Interviewer: How does a small helical binder hold on to a site where greasy helix faces lie beside charged side chains and exposed backbone? That is the problem posed by this phage tail protein.

The target sequence is: MHLSIDSLKEAGAFTGAPIEKEITWKQGDKELTATVYVRPLSYSTAVSDLLAMNGKVDGVAGRIAASIVDEEGKPVFTPADITGEADPGRGALDGNLTIALLTVIAEVNNLGKTTSSAN

The starting minibinder, of 71 residues, is: SEEEELEKLVRILAWILYQIFGQPGNPPEELNEKVIRRAKEVAKKNPGASMNKLLRLLIKAIREVVKEYLQ

This is the structural model for those sequences.
């Protein structure tokens, strides 16, 4: 093919739009539900991973921040929002919500399903 | 069950950390078994820990196991 945005799009070379998911988690004695949009792994995720490997950002929080967006594709969280470093008085993101987010991120990416050269 | 939920979470965390160390695809099952064993030890040693505390402890422990495995 001739390399272009259109030919790459038709070949499936782009990750596509964020995927709408519903999540449910327990907070106190309540069960809460929210709609989230999950961006499949891409170049932007790889940049976050490199920062985490060098100790610049929490790697798990970085993965969430790179993956979870709003309807317009804008990140909902920074890594510091998740760890609580952004606002000590507000603290870290709820643990059950964090687990729910990790679960849908894994679901969207089929738990990292890829072709592996290692055997 | 509570054990099944812990193992599911641990497999997700191991997958993320495995990729952060530059490894494509899913962690080998041998690695998953090591991280699950370590995670059960962490949970047993920290009864009553909040979910936030347990997550932080699990991430730290699993990172160490993954890093050692890839050594």
């Amino acid at each position: 093919m001739h390399l272009s945005i259109d030919s790459l799009k038709e070949a499936g070379a782009f990750t596509g739009a964020p995927i709408e998911k519903e999540i449910t988690w327990k907070q106190g004695d309540k069960e809460l539900t929210a709609t989230v949009y999950v961006r499949p792994l891409s170049y932007s995720t790889a940049v976050s991973d490199l920062l985490a490997m060098n100790g610049k950002v929490d790697g798990v929080a970085g993965r969430i921040a790179a993956s979870i967006v709003d309807e317009e594709g804008k990140p909902v969280f920074t890594p510091a929002d998740i760890t609580g470093e952004a606002d000590p008085g507000r603290g870290a993101l709820d643990g059950n919500l964090t687990i729910a987010l990790l679960t849908v991120i894994a679901e969207v990416n089929n738990l990292g399903k890829t072709t592996s050269s290692a055997n | 069950s509570e054990e099944e939920e812990l193992e599911k979470l641990v497999r997700i965390l191991a997958w993320i950390l495995y990729q952060i160390f530059g490894q494509p695809g899913n962690p080998p099952e041998e690695l998953n078994e090591k991280v699950i064993r370590r995670a059960k030890e962490v949970a047993k040693k920290n009864p009553g820990a909040s979910m936030n505390k347990l997550l932080r402890l699990l991430i730290k422990a699993i990172r160490e196991v993954v890093k050692e495995y890839l050594q």

Designer: It has to cover the nonpolar surface without leaving polar groups buried and unpaired. On the binder's first helix, I12 and W15 meet the patch around target A106 and L111, while Q19 hydrogen-bonds to target R63. On its third helix, M51 and L55 cover target I99, and I59 meets target V60. All the structures and binding outcomes here are computed estimates, with no measurement behind them.

Interviewer: What does P24T+I62T do?

Designer: This mutant outperforms the starting design in silico and becomes the incumbent, the design on which further swaps are made. Neither binder position, 24 in a loop or 62 in the third helix, touches the target consistently before or after. The contacts don't explain the gain, and neither swap can be credited alone.

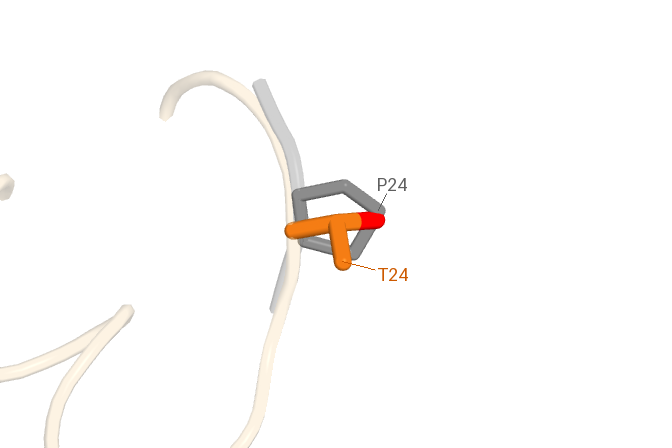
The binder's P24T swap, with no target residue near enough to draw; close-ups show the old side chain in gray, the new in orange and target residues in blue. Here and below, any dashes link polar atoms that lie close in one sampled model; the description keeps to bonds found in a majority of the models.

Interviewer: How does R11Q+I59Y compare with that?

Designer: It is predicted to impair binding and is dropped. Binder position 11 grazes target L111 either way. Tyrosine at 59 keeps the contact with target V60 and hydrogen-bonds to the backbone of target G59, but binder L13 loses its packing against V60. Either swap could be responsible.

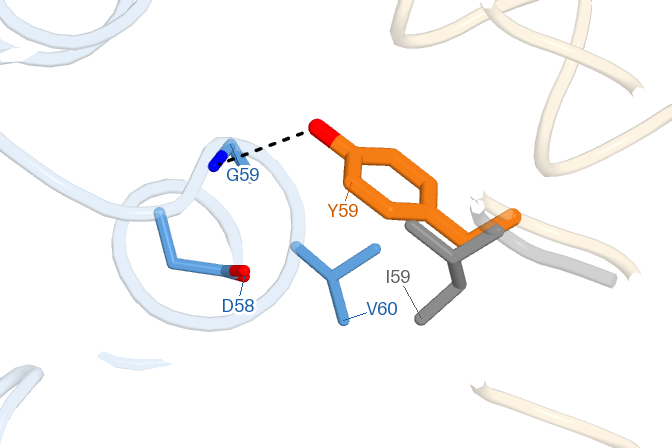
I59Y beside target D58, G59 and V60.

Interviewer: And R11L by itself?

Designer: It underperforms badly in silico. Leucine only brushes target L111 and G112, much as arginine brushes L111, so the contacts offer little explanation. Perhaps this peripheral spot on the first helix prefers a polar side chain.

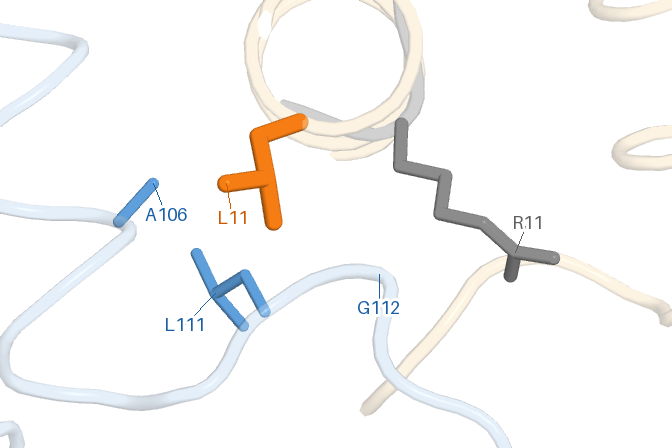
R11L, with the old binder laid onto the new pose, near target A106, L111 and G112.

Interviewer: What about L13F+I20V?

Designer: Predicted binding is about the same, so the incumbent stays. Binder F13 adds target L102 to its contact with V60, while the shorter V20 keeps target D49, A52 and M53 but loses G59. Other contacts shift too: binder F21 reaches target M53, and the binder's own R63 bonds to the backbone of target A52, but binder N52 releases target L93. Gains and losses may cancel.

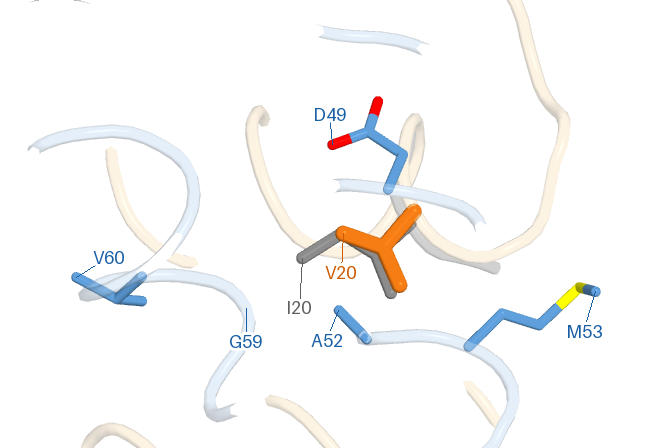
I20V among target D49, A52, M53, G59 and V60.

Interviewer: How does I59F fare?

Designer: A large impairment of binding is predicted. Isoleucine rests on target V60, whereas the ring spreads over target D58, G59 and V60, and binder L13 loses its hold on V60. Together with the tyrosine mutant, this suggests that an aromatic ring is too bulky here.

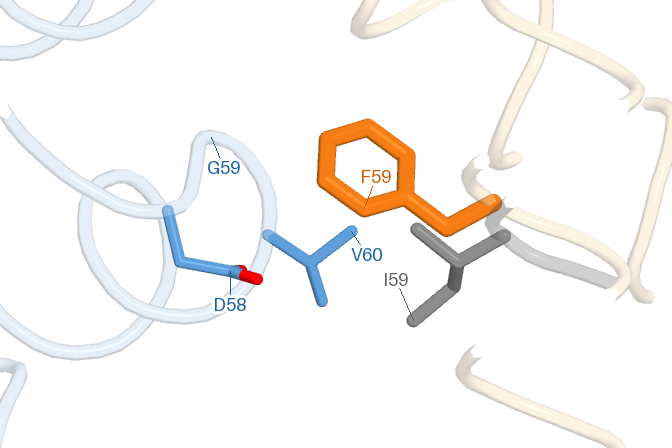
I59F against target D58, G59 and V60.

Interviewer: What happens with I12T?

Designer: It ties with the incumbent in silico and isn't kept. Isoleucine touches target L102, T103, A106 and L111, and the smaller threonine retains L102 and A106. Its methyl group may supply enough of the nonpolar contact.

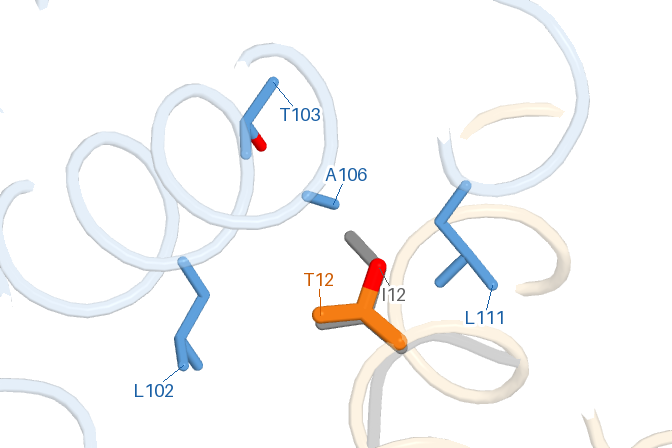
I12T facing target L102, T103, A106 and L111.

Interviewer: And L55Y, on the third helix?

Designer: That mutant underperforms by a wide margin in silico. Tyrosine adds target L102 to the contact leucine makes with T98, but binder I20 loses target A52, and binder N52 loses its bond to target L93. Fitting a large ring between the helices may disturb how the binder sits.

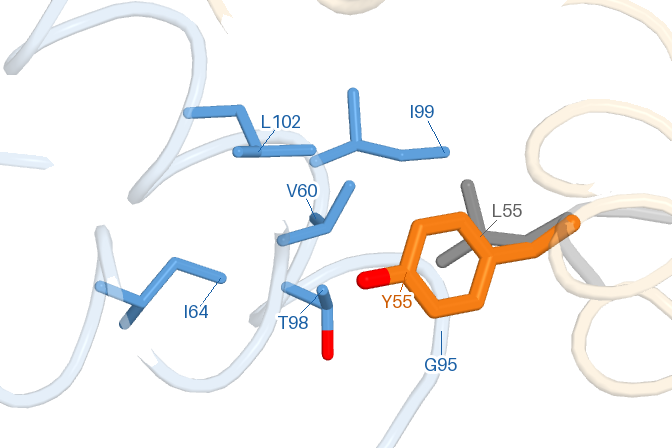
L55Y surrounded by target V60, I64, G95, T98, I99 and L102.

Interviewer: What does L17Y do on the first helix?

Designer: It is predicted to improve binding, and joins P24T+I62T in the incumbent. Leucine has no lasting target contact, while tyrosine reaches target G59 and V60. Binder L13 gives up packing on V60, and binder N52 its bond to target L93, so neither contact looks essential. A longer side chain with a polar tip may suit this edge, where it can approach the target and still face water.

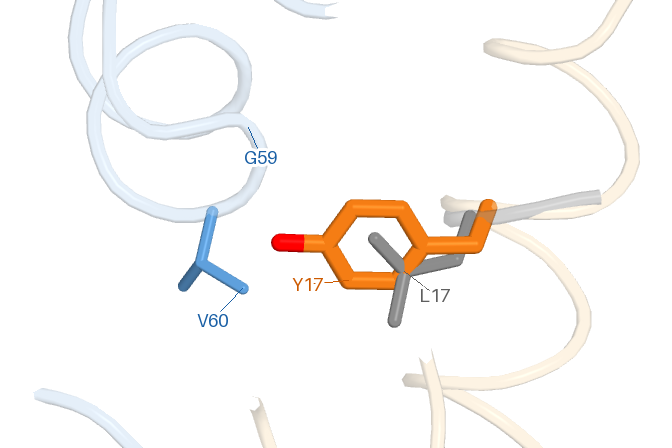
L17Y next to target G59 and V60.

Interviewer: How about W15Y+L55M?

Designer: The pair is predicted to impair binding severely. Binder W15 spans target L41, I105, A106, N109 and L111, but tyrosine keeps only L111, which binder I12 now loses. Methionine at 55 holds target T98 and I99 and lets go of G95. I suspect the loss of tryptophan's broad ring, though the swaps aren't separated.

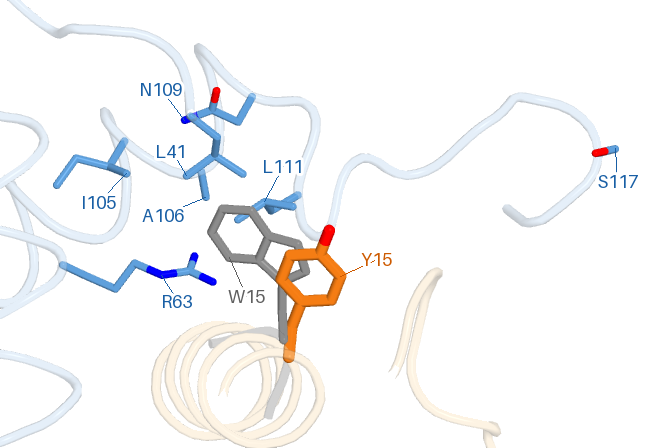
W15Y with target L41, R63, I105, A106, N109 and L111.

Interviewer: And N26E, in the loop?

Designer: It outperforms the incumbent in silico and is carried forward. Asparagine hydrogen-bonds to the backbone of target K113. Glutamate bonds to the backbone of target G112 and also lies against target L111. Its extra methylene plausibly lets it cover that leucine while the carboxylate accepts a hydrogen bond.

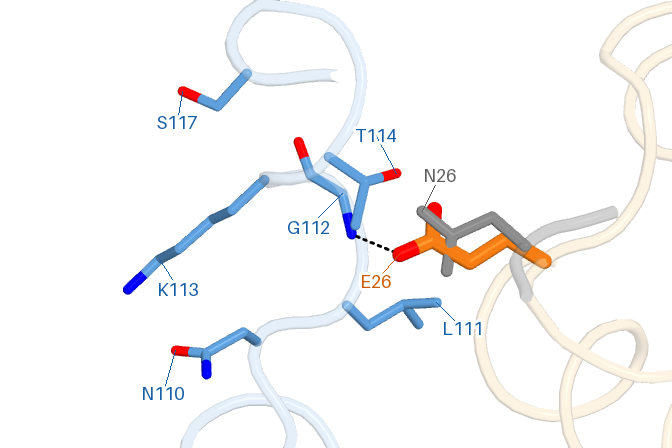
N26E alongside target N110, L111, G112, K113 and T114.

Interviewer: What comes of N52S?

Designer: Computed binding hardly moves, so asparagine stays. Serine makes a hydrogen bond to the backbone of target G95 just as asparagine does. Nearby, binder M51 gains target N96 while binder L55 loses G95, apparently an even trade.

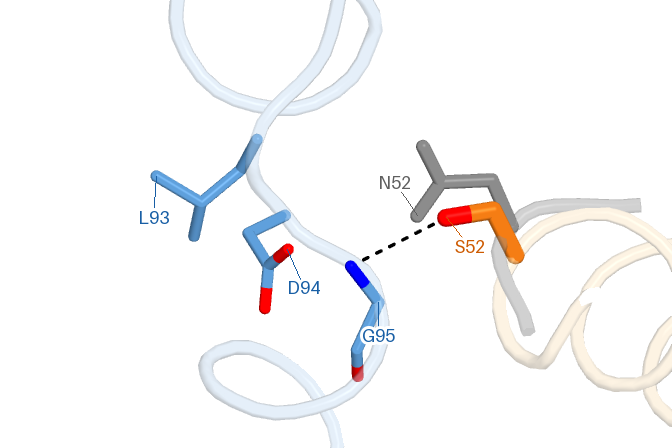
N52S near target L93, D94 and G95.

Interviewer: How does Y17L+I59L do?

Designer: It underperforms in silico and is set aside. Returning binder position 17 to leucine removes its packing on target G59 and V60. Binder L59 still touches V60, and binder L13 and I16 pick it up, while binder L55 loses target G95. The decline fits the earlier benefit of tyrosine, so I59L can't be judged separately.

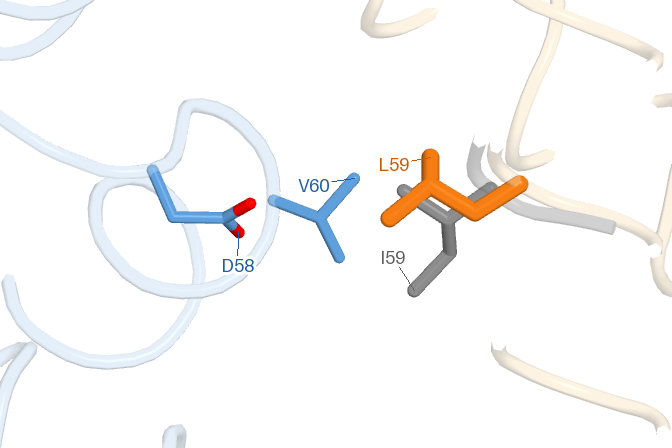
I59L beside target D58 and V60.

Interviewer: And Y17R?

Designer: It draws level in silico, leaving tyrosine in place. Arginine merely skims target G59 and V60, while binder N52 regains its bond to target L93 and binder L55 loses target G95. Close ring packing therefore seems optional. Length and a polar end, which both residues have and leucine lacks, may matter more.

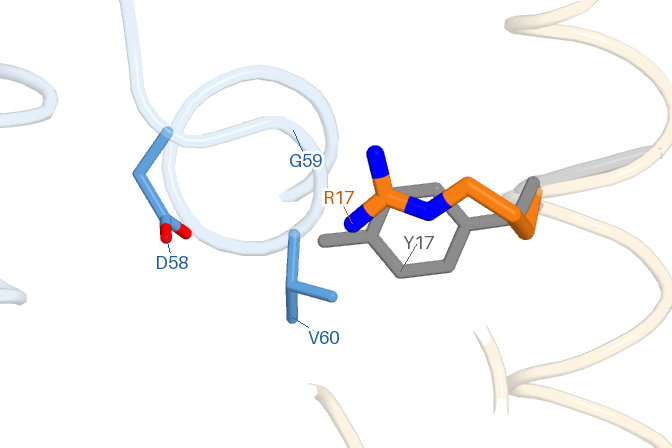
Y17R near target D58, G59 and V60.

Interviewer: What does L13W give?

Designer: It is predicted to impair binding sharply. Both side chains only graze target V60 and L102, but the binder's third helix loses contacts: M51 with target I99, N52 with target G95, and L55 with target T98. Since the mutant containing phenylalanine here holds level, the larger tryptophan may exceed the available room and displace that helix.

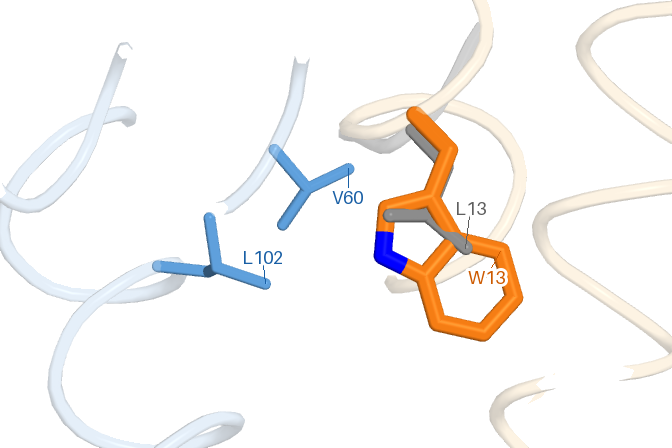
L13W with target V60 and L102.

Interviewer: How about Q19M?

Designer: Modelled binding is essentially unchanged, and glutamine remains. Q19 both packs against and hydrogen-bonds to target R63, whereas methionine settles on target L41. The nonpolar contact may make up for the polar one.

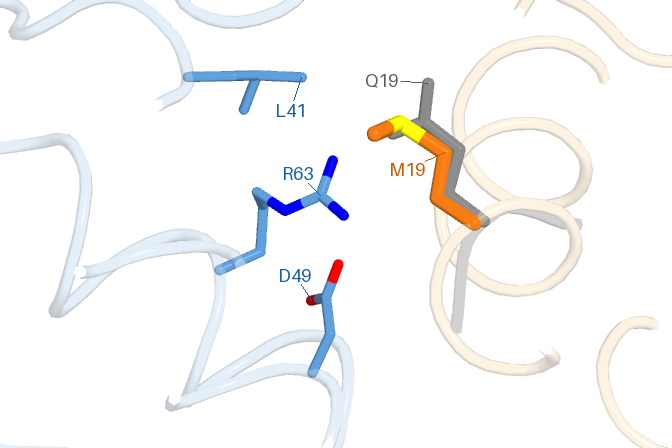
Q19M among target L41, D49 and R63.

Interviewer: And M51I?

Designer: That mutant matches the incumbent in silico without replacing it. Isoleucine keeps target I99 and exchanges target G95 for N96. Covering I99 with a nonpolar group may count for more than the group's exact shape.

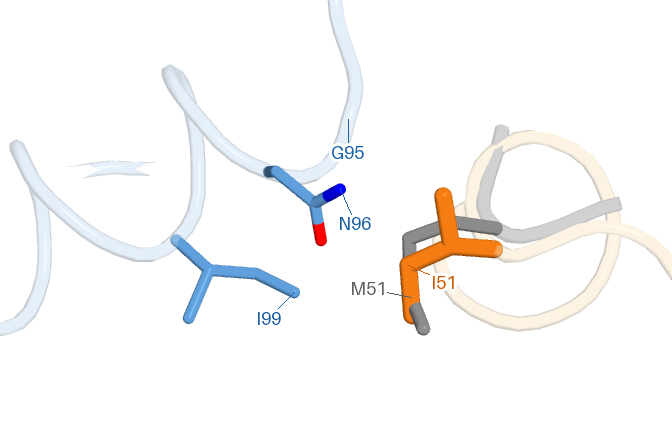
M51I beside target G95, N96 and I99.

Interviewer: What about N52H?

Designer: No real change in binding is predicted, so it isn't adopted. Histidine gives up the hydrogen bond to target G95 and only brushes target A92 and L93, which suggests that the bond is dispensable.

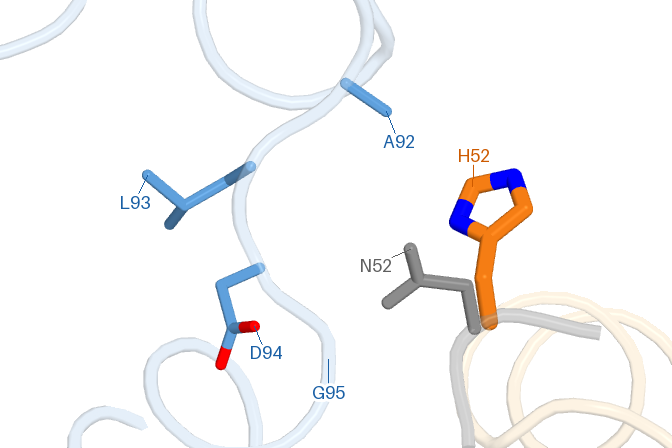
N52H near target A92, L93, D94 and G95.

Interviewer: Which design comes out best overall?

Designer: The one carrying L17Y+P24T+N26E+I62T. It far outperforms the start in silico, and its interface is predicted with confidence.

Its sequence is: SEEEELEKLVRILAWIYYQIFGQTGEPPEELNEKVIRRAKEVAKKNPGASMNKLLRLLIKATREVVKEYLQ

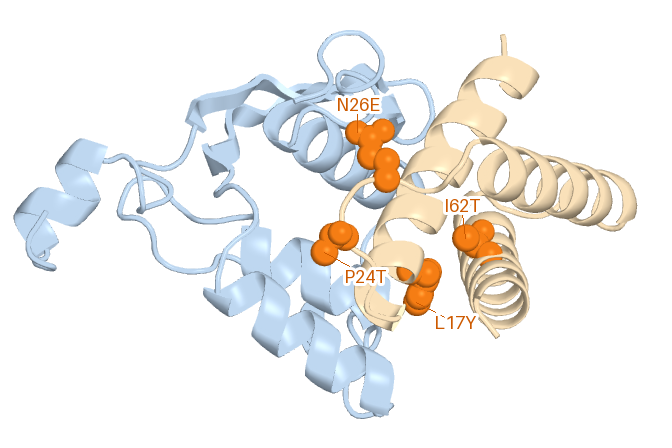
The final complex, with the target in pale blue, the binder in pale orange and the side chains changed by L17Y+P24T+N26E+I62T as orange spheres.

Interviewer: So what does this target want from a binder?

Designer: The predictions favor a nonpolar center with longer, polar-tipped residues at its edges. On the binder's first helix, the broad ring of W15 appears to anchor the patch around target I105, A106 and L111, with I12 alongside. Binder L9 covers target I99, and binder I20 covers target A52 and M53. On the third helix, the nonaromatic M51, L55 and I59 lie over target I99, T98 and V60.

At the edges, they favor tyrosine or arginine at binder position 17, near target G59 and V60, and glutamate at 26, reaching target L111 and the backbone of G112. The threonines at binder positions 24 and 62 are favored as a pair, for reasons the contacts don't reveal. Binder positions 12, 19, 51 and 52 tolerate the alternatives tried.

The swaps to avoid, by these predictions, are aromatic rings at binder position 59, tyrosine at 55, tryptophan at 13, leucine at 11 and probably a smaller ring at 15. Where the helices already meet closely, extra bulk can touch more of the target and still weaken predicted binding.